The target is a CopC domain-containing protein from Pseudomonadota, a member of a family known for binding copper. Its modelled binding site consists of a face of beta strands, the adjoining loops and a helical stretch near the N-terminus.

Target sequence: MKILHILAAAPVFLMSALPASAHTMIASSNIEEGAELAAAPEAFEFSFGKEVGLASLELETSEGEAIDLSFKRPQQMNEQFSVPLPALDTGSYVLKWRAVAKDGHVMQGEIDFTIAG

The binder is an 80-residue minibinder that meets this site with two helices.

Starting sequence: DVIKAVIAFEKFMIKLIEDFKSGMRKFSYKYLEENSEDLDKATKELYKINEKIYADFYRLQLRLQADFFRFLLRLIRASR

All structures and binding effects here are model predictions, and experiments might show something different. Each mutant is made from, and compared with, the baseline, meaning the best design so far. Substitutions are always in the binder.

Y29A shortens a tyrosine in the first helix that rests against the target's G53, R73 and V100. The substitution is a large predicted loss for binding. The mutant cannot be placed reliably on the target, probably because a lone methyl group leaves too much of this patch uncovered.

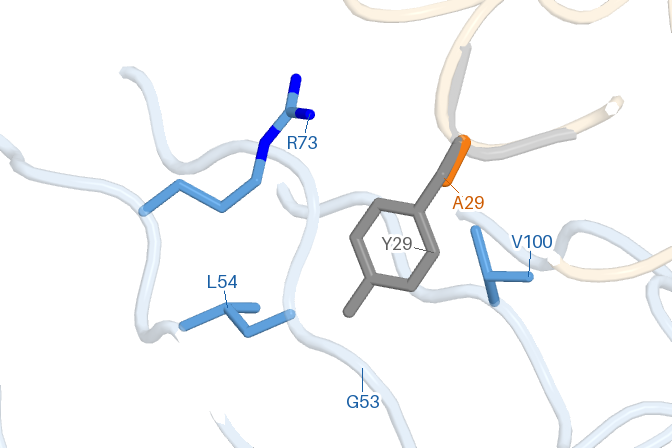
Y29A is overlaid on the earlier pose, with the old side chain gray, the new one orange and target residues G53, L54, R73 and V100 blue. Throughout, dashed lines are the polar contacts of just the one model drawn; some don't hold up in repeat predictions, and the text doesn't count them.

E33K/R80L changes a first-helix glutamate that grazes the target's R73, together with the terminal arginine, which has no lasting contact. Compared with the baseline, the pair produces much looser predicted binding, and no dependable bound arrangement emerges. Repulsion between the new lysine and the target's R73 is plausible, but the two substitutions are not separated.

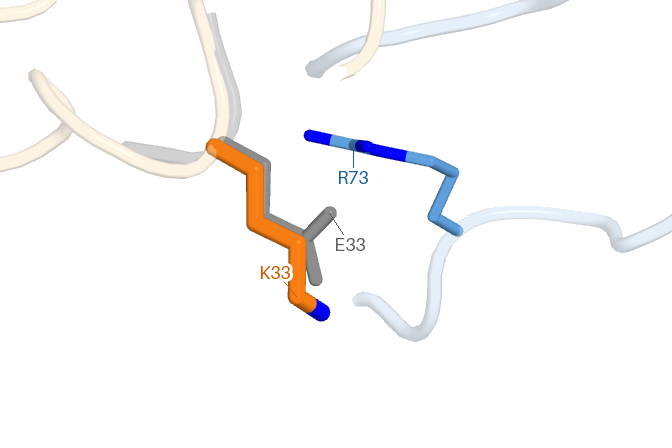
E33K is overlaid on the earlier pose beside target residue R73.

R80Q replaces that same free terminal arginine with an uncharged amide. With it, the binder is predicted to hold the target about as firmly as before. Glutamine finds no regular partner either, so the charge here seems to matter little. The starting design remains the baseline.

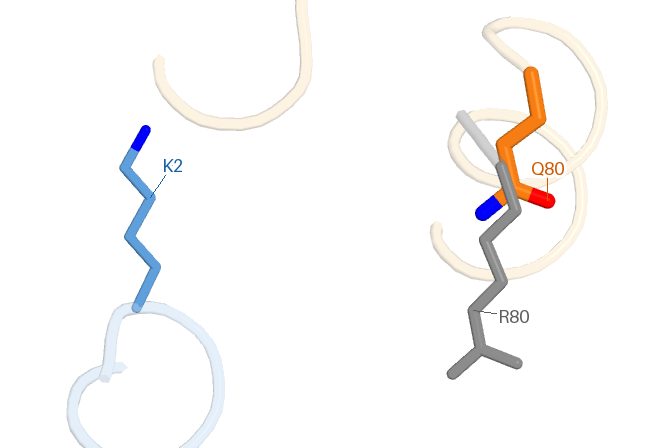
R80Q is shown with target residue K2.

T43Q/Y47V alters neighbouring turns of the second helix. The threonine hydrogen-bonds to the target's R98 and lies against its V106 and Q108, while the tyrosine also covers V106. For predicted binding, the pair is strongly detrimental, leaving no well-defined complex. Lengthening one side chain while shortening the other may spoil the fit over the strand, though either could be responsible.

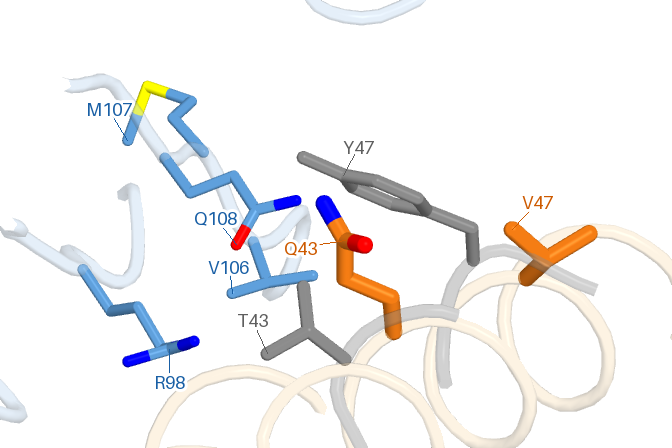
T43Q/Y47V is overlaid on the earlier pose with target residues R98, V106, M107 and Q108.

Q65Y/R80Q combines the terminal substitution with a change in the second helix, where glutamine leans on the target's F13. The pair is a predicted gain for binding. The new tyrosine meets the target's A10, and the binder's Q80 stays free. Since R80Q alone is neutral, the gain probably comes from Y65, whose ring suits the nonpolar target helix. Both substitutions enter the baseline.

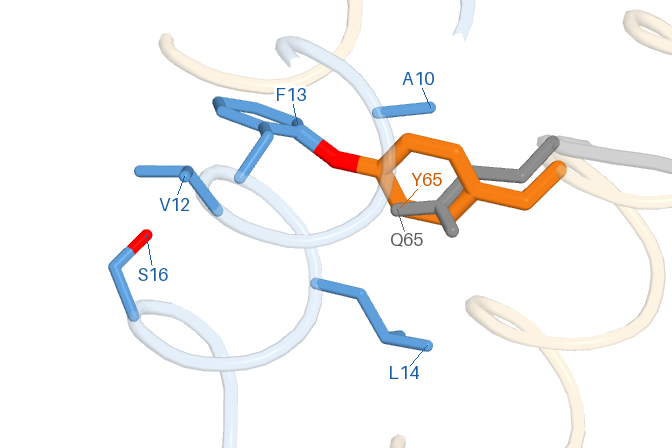
Q65Y is shown with target residues A10, V12, F13, L14 and S16.

Y29M returns to the tyrosine that, in this baseline, touches the target's G53, A55, R73 and V100. The substitution produces tighter predicted binding and is carried forward. Methionine keeps those partners, and its backbone adds a hydrogen bond to R73. Taken with Y29A, this suggests that the patch needs nonpolar bulk and accommodates a flexible chain better than a rigid ring.

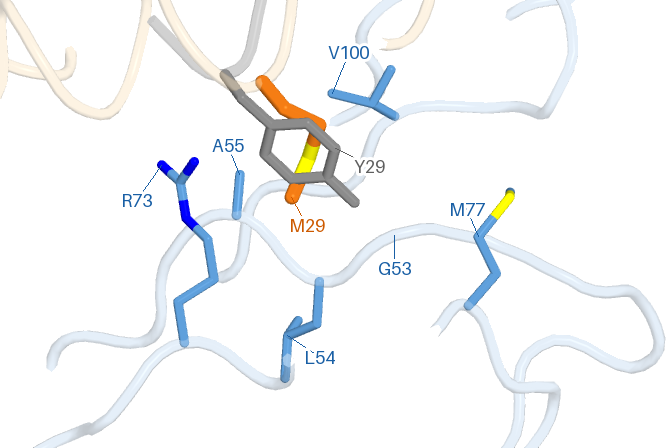
Y29M is shown among target residues G53, L54, A55, R73, M77 and V100.

D40E lengthens a second-helix aspartate that forms a salt bridge with the target's R98. With this change, the binder is predicted to hold the target less firmly. Glutamate only brushes R98, and the binder's N50 loses its contact with the target's H105 and its hydrogen bond to the V106 backbone. The charge is unchanged, so the extra methylene probably misplaces the carboxylate.

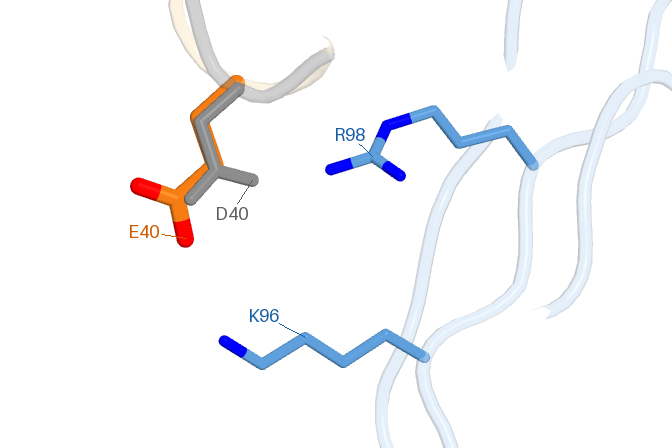
D40E is shown beside target residues K96 and R98.

Y47W enlarges the second-helix ring that covers the target's V106. For binding, it is predicted to be highly detrimental, and the mutant has no convincing placement. The broader indole may not fit where tyrosine does, and it also lacks the hydroxyl. Aromatic residues are not automatically interchangeable.

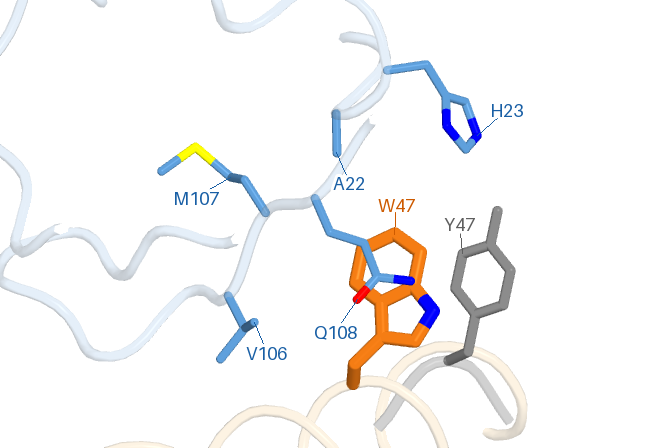
Y47W is shown with target residues A22, H23, V106, M107 and Q108.

I17V/D40N trims a first-helix isoleucine lying on the target's A17 and neutralizes the aspartate paired with its R98. The combination is a predicted loss for binding. Valine just reaches the target's S16, asparagine offers R98 a hydrogen bond in place of the salt bridge, and the binder's N50 loses the same contacts as with D40E. The missing salt bridge would account for both mutants, although I17V may contribute here.

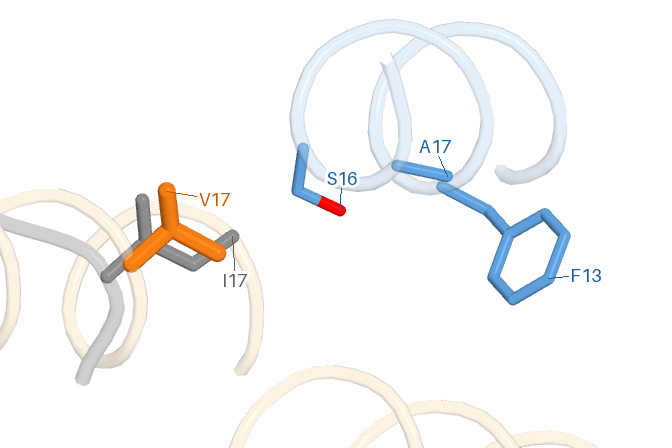
I17V is shown with target residues F13, S16 and A17.

L32Y/T43N changes a first-helix leucine touching the target's A55 and the threonine that meets its R98, V106 and Q108. Against the baseline, the pair produces far looser predicted binding. Tyrosine spreads over the target's A55, R98, V100 and V106, while asparagine touches R98 and hydrogen-bonds to Q108 but leaves V106.

Elsewhere, the binder's M29 and E33 lose their hydrogen bond and salt bridge, respectively, to the target's R73. Binder L39 parts from target R98, and binder D40 approaches the like-charged target E58. The cost may lie in this wider disturbance, which this mutant alone cannot assign to either substitution.

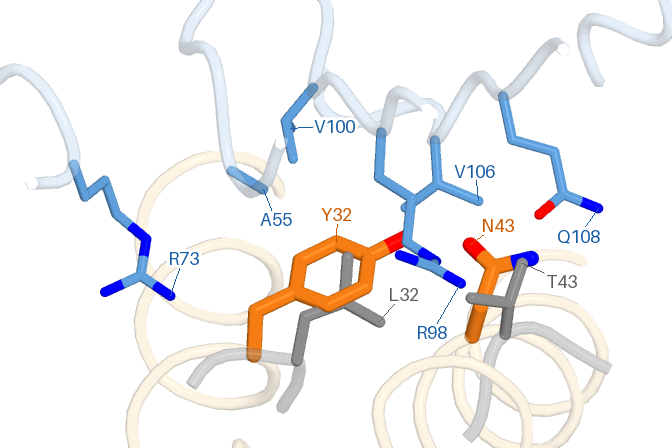
L32Y/T43N is shown with target residues A55, R73, R98, V100, V106 and Q108.

L46R/Y54E puts two charges into the second helix. The leucine sits on the target's V106, and the tyrosine lies against its H105 while hydrogen-bonding to its D103 backbone. With these changes, the binder is predicted to hold the target much less firmly. Arginine still touches V106, and glutamate hydrogen-bonds to H105 instead of D103. The binder's L32 shifts from target A55 to V106, and binder Y47 gains a bond to the V106 backbone as binder N50 loses its contacts there and at H105. Partly burying either charge could outweigh the new bonds.

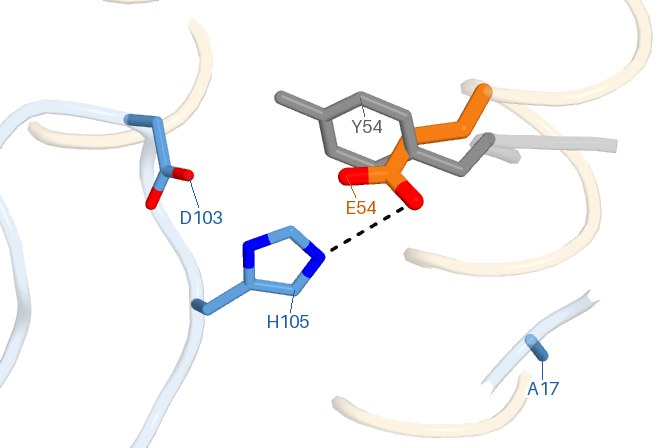
Y54E is shown with target residues A17, D103 and H105.

E10Y replaces a first-helix glutamate that has no consistent target partner. For predicted binding, the substitution is neutral, and it is not kept. Tyrosine makes no lasting contact either, so its added surface apparently goes unused.

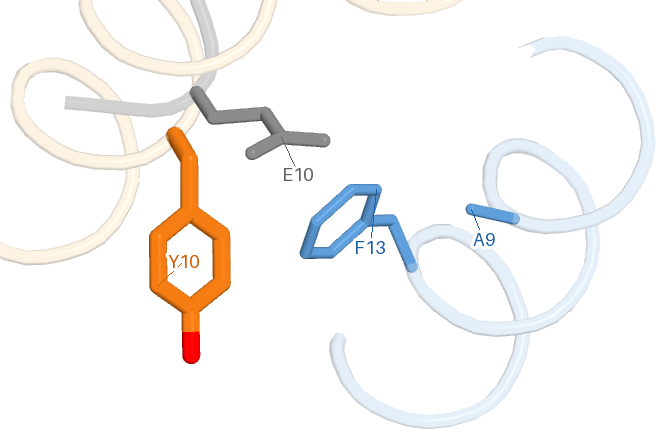
E10Y is shown with target residues A9 and F13.

E10M puts a flexible nonpolar chain at the same unengaged position. It is predicted to be binding-neutral, and the baseline stands. Methionine does reach the target's F13, but this contact seems too peripheral to matter.

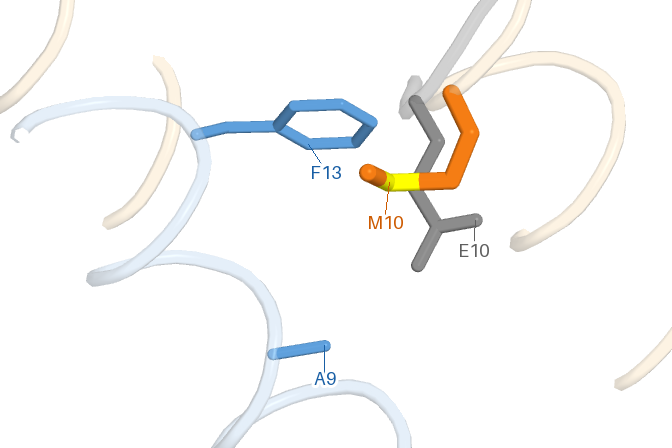
E10M is shown with target residues A9 and F13.

M24Q changes a first-helix methionine that only skims the target's D103 and G104. Relative to the baseline, it produces much looser predicted binding, with no reliable bound structure. Such light contacts do not explain so large an effect. Methionine may help support the binder's own helices in a way that a polar amide cannot.

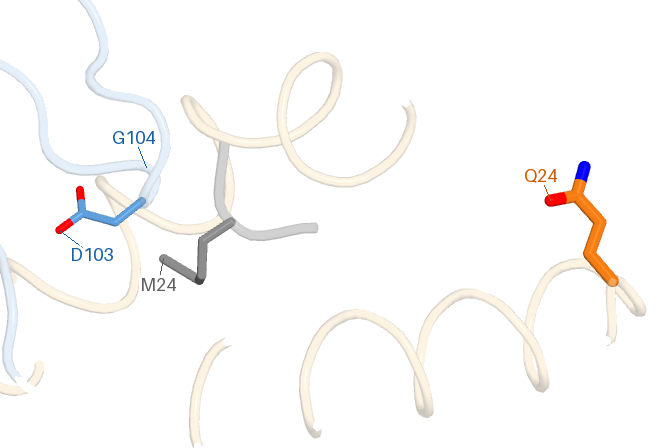
M24Q is overlaid on the earlier pose near target residues D103 and G104.

E10G/I17N removes the free glutamate side chain and replaces the isoleucine resting on the target's A17. With both changes, the binder is expected to hold the target about as firmly, and neither is retained. Glycine grazes the target's F13, and asparagine has no stable contact. The isoleucine therefore seems dispensable, which points toward D40N as the costly part of I17V/D40N.

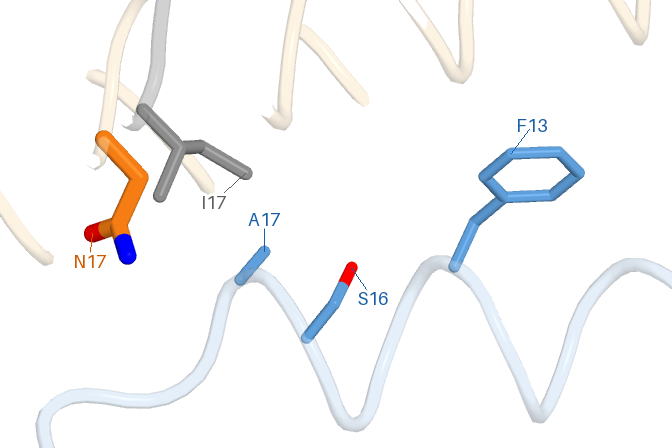
I17N is shown with target residues F13, S16 and A17.

R25Y replaces a first-helix arginine lying against the target's M77 and K102. For predicted binding, the substitution is beneficial, and it joins the baseline. Tyrosine keeps both partners and adds the target's G53, V100 and A101. The ring probably fills this area better while removing a positive charge beside a target lysine. The binder's L72 also meets the target's I6. Binder N50 again loses its contacts with target H105 and V106, so their loss alone is unlikely to explain the earlier setbacks.

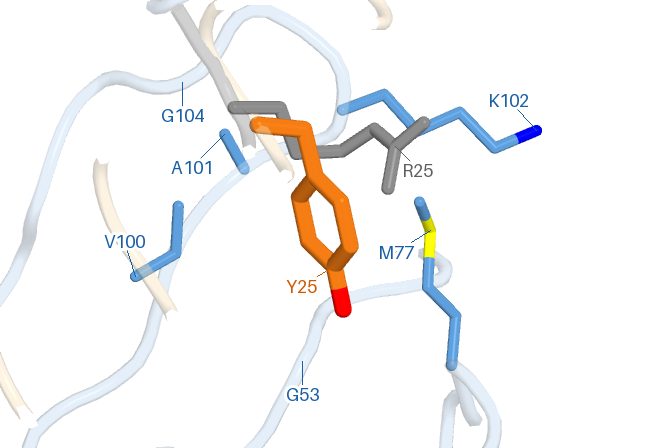
R25Y is shown among target residues G53, M77, V100, A101, K102 and G104.

L32Y, now on its own, enlarges the leucine that touches the target's A55. It is binding-neutral in the prediction and is not kept. Tyrosine again covers the target's A55, R98, V100 and V106, and binder Y54 reaches target P19. These gains may be offset as binder S28 loses packing against target G104, and binder M29 and T43 lose hydrogen bonds to target R73 and R98. The result implicates T43N, or the pairing, in the L32Y/T43N loss, although the baseline has since changed.

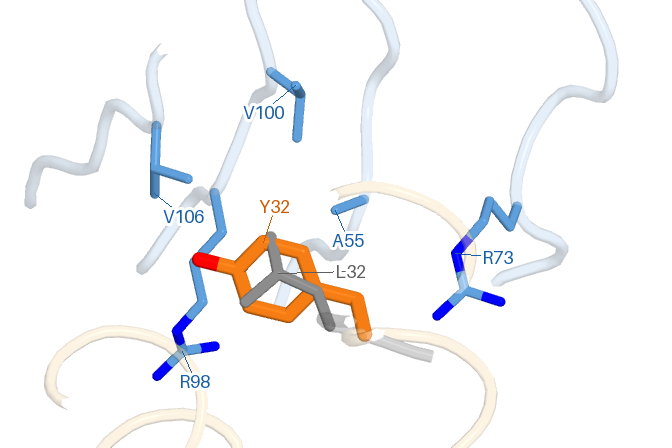
L32Y is shown with target residues A55, R73, R98, V100 and V106.

Q80D places a negative charge on the terminal residue, which has no persistent contact. Compared with the baseline, it produces roughly equivalent predicted binding and is not adopted. Aspartate also remains unengaged, as one would expect of a position outside the interface.

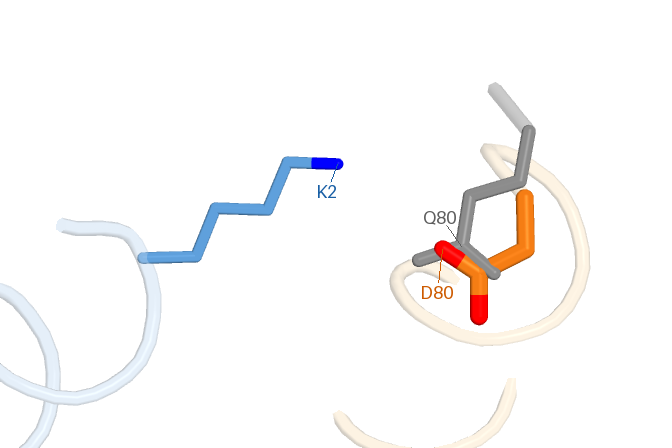
Q80D is shown with target residue K2.

The best design overall is R25Y/Y29M/Q65Y/R80Q. Its predicted binding is far better than that of the starting design, and its interface is modelled with confidence.

Final sequence: DVIKAVIAFEKFMIKLIEDFKSGMYKFSMKYLEENSEDLDKATKELYKINEKIYADFYRLQLRLYADFFRFLLRLIRASQ

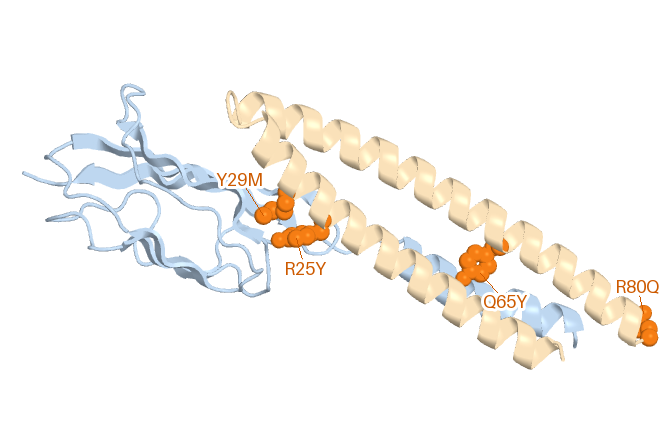
The final complex is shown with the target pale blue, the binder pale orange and the side chains that differ from the start as orange spheres.

The predictions favor a binder whose first helix covers the target's G53 and V100 with substantial, largely nonpolar side chains: tyrosine at position 25 and methionine at 29. Alongside them, binder S28 hydrogen-bonds to the target's G104 backbone and binder E33 pairs with its R73. Methionine is preferred to glutamine at 24 despite its slight contact.

On the second helix, they favor a short acid at 40 for the target's R98, with binder T43, L46 and Y47 gathered around target V106, and binder Y54 against target D103 and H105. Tyrosine at 65 suits the target's nonpolar helix, where it contacts F13 in the final model.

Binder positions 10, 17 and 80 appear tolerant, and 32 accepts leucine or tyrosine when T43 is present. The predictions argue against a tiny side chain at 29, a longer acid at 40 and tryptophan at 47. Less certainly, because the evidence comes from paired substitutions, they also disfavor reversing the charge at 33, removing it at 40, placing an amide at 43, or adding charges at 46 and 54.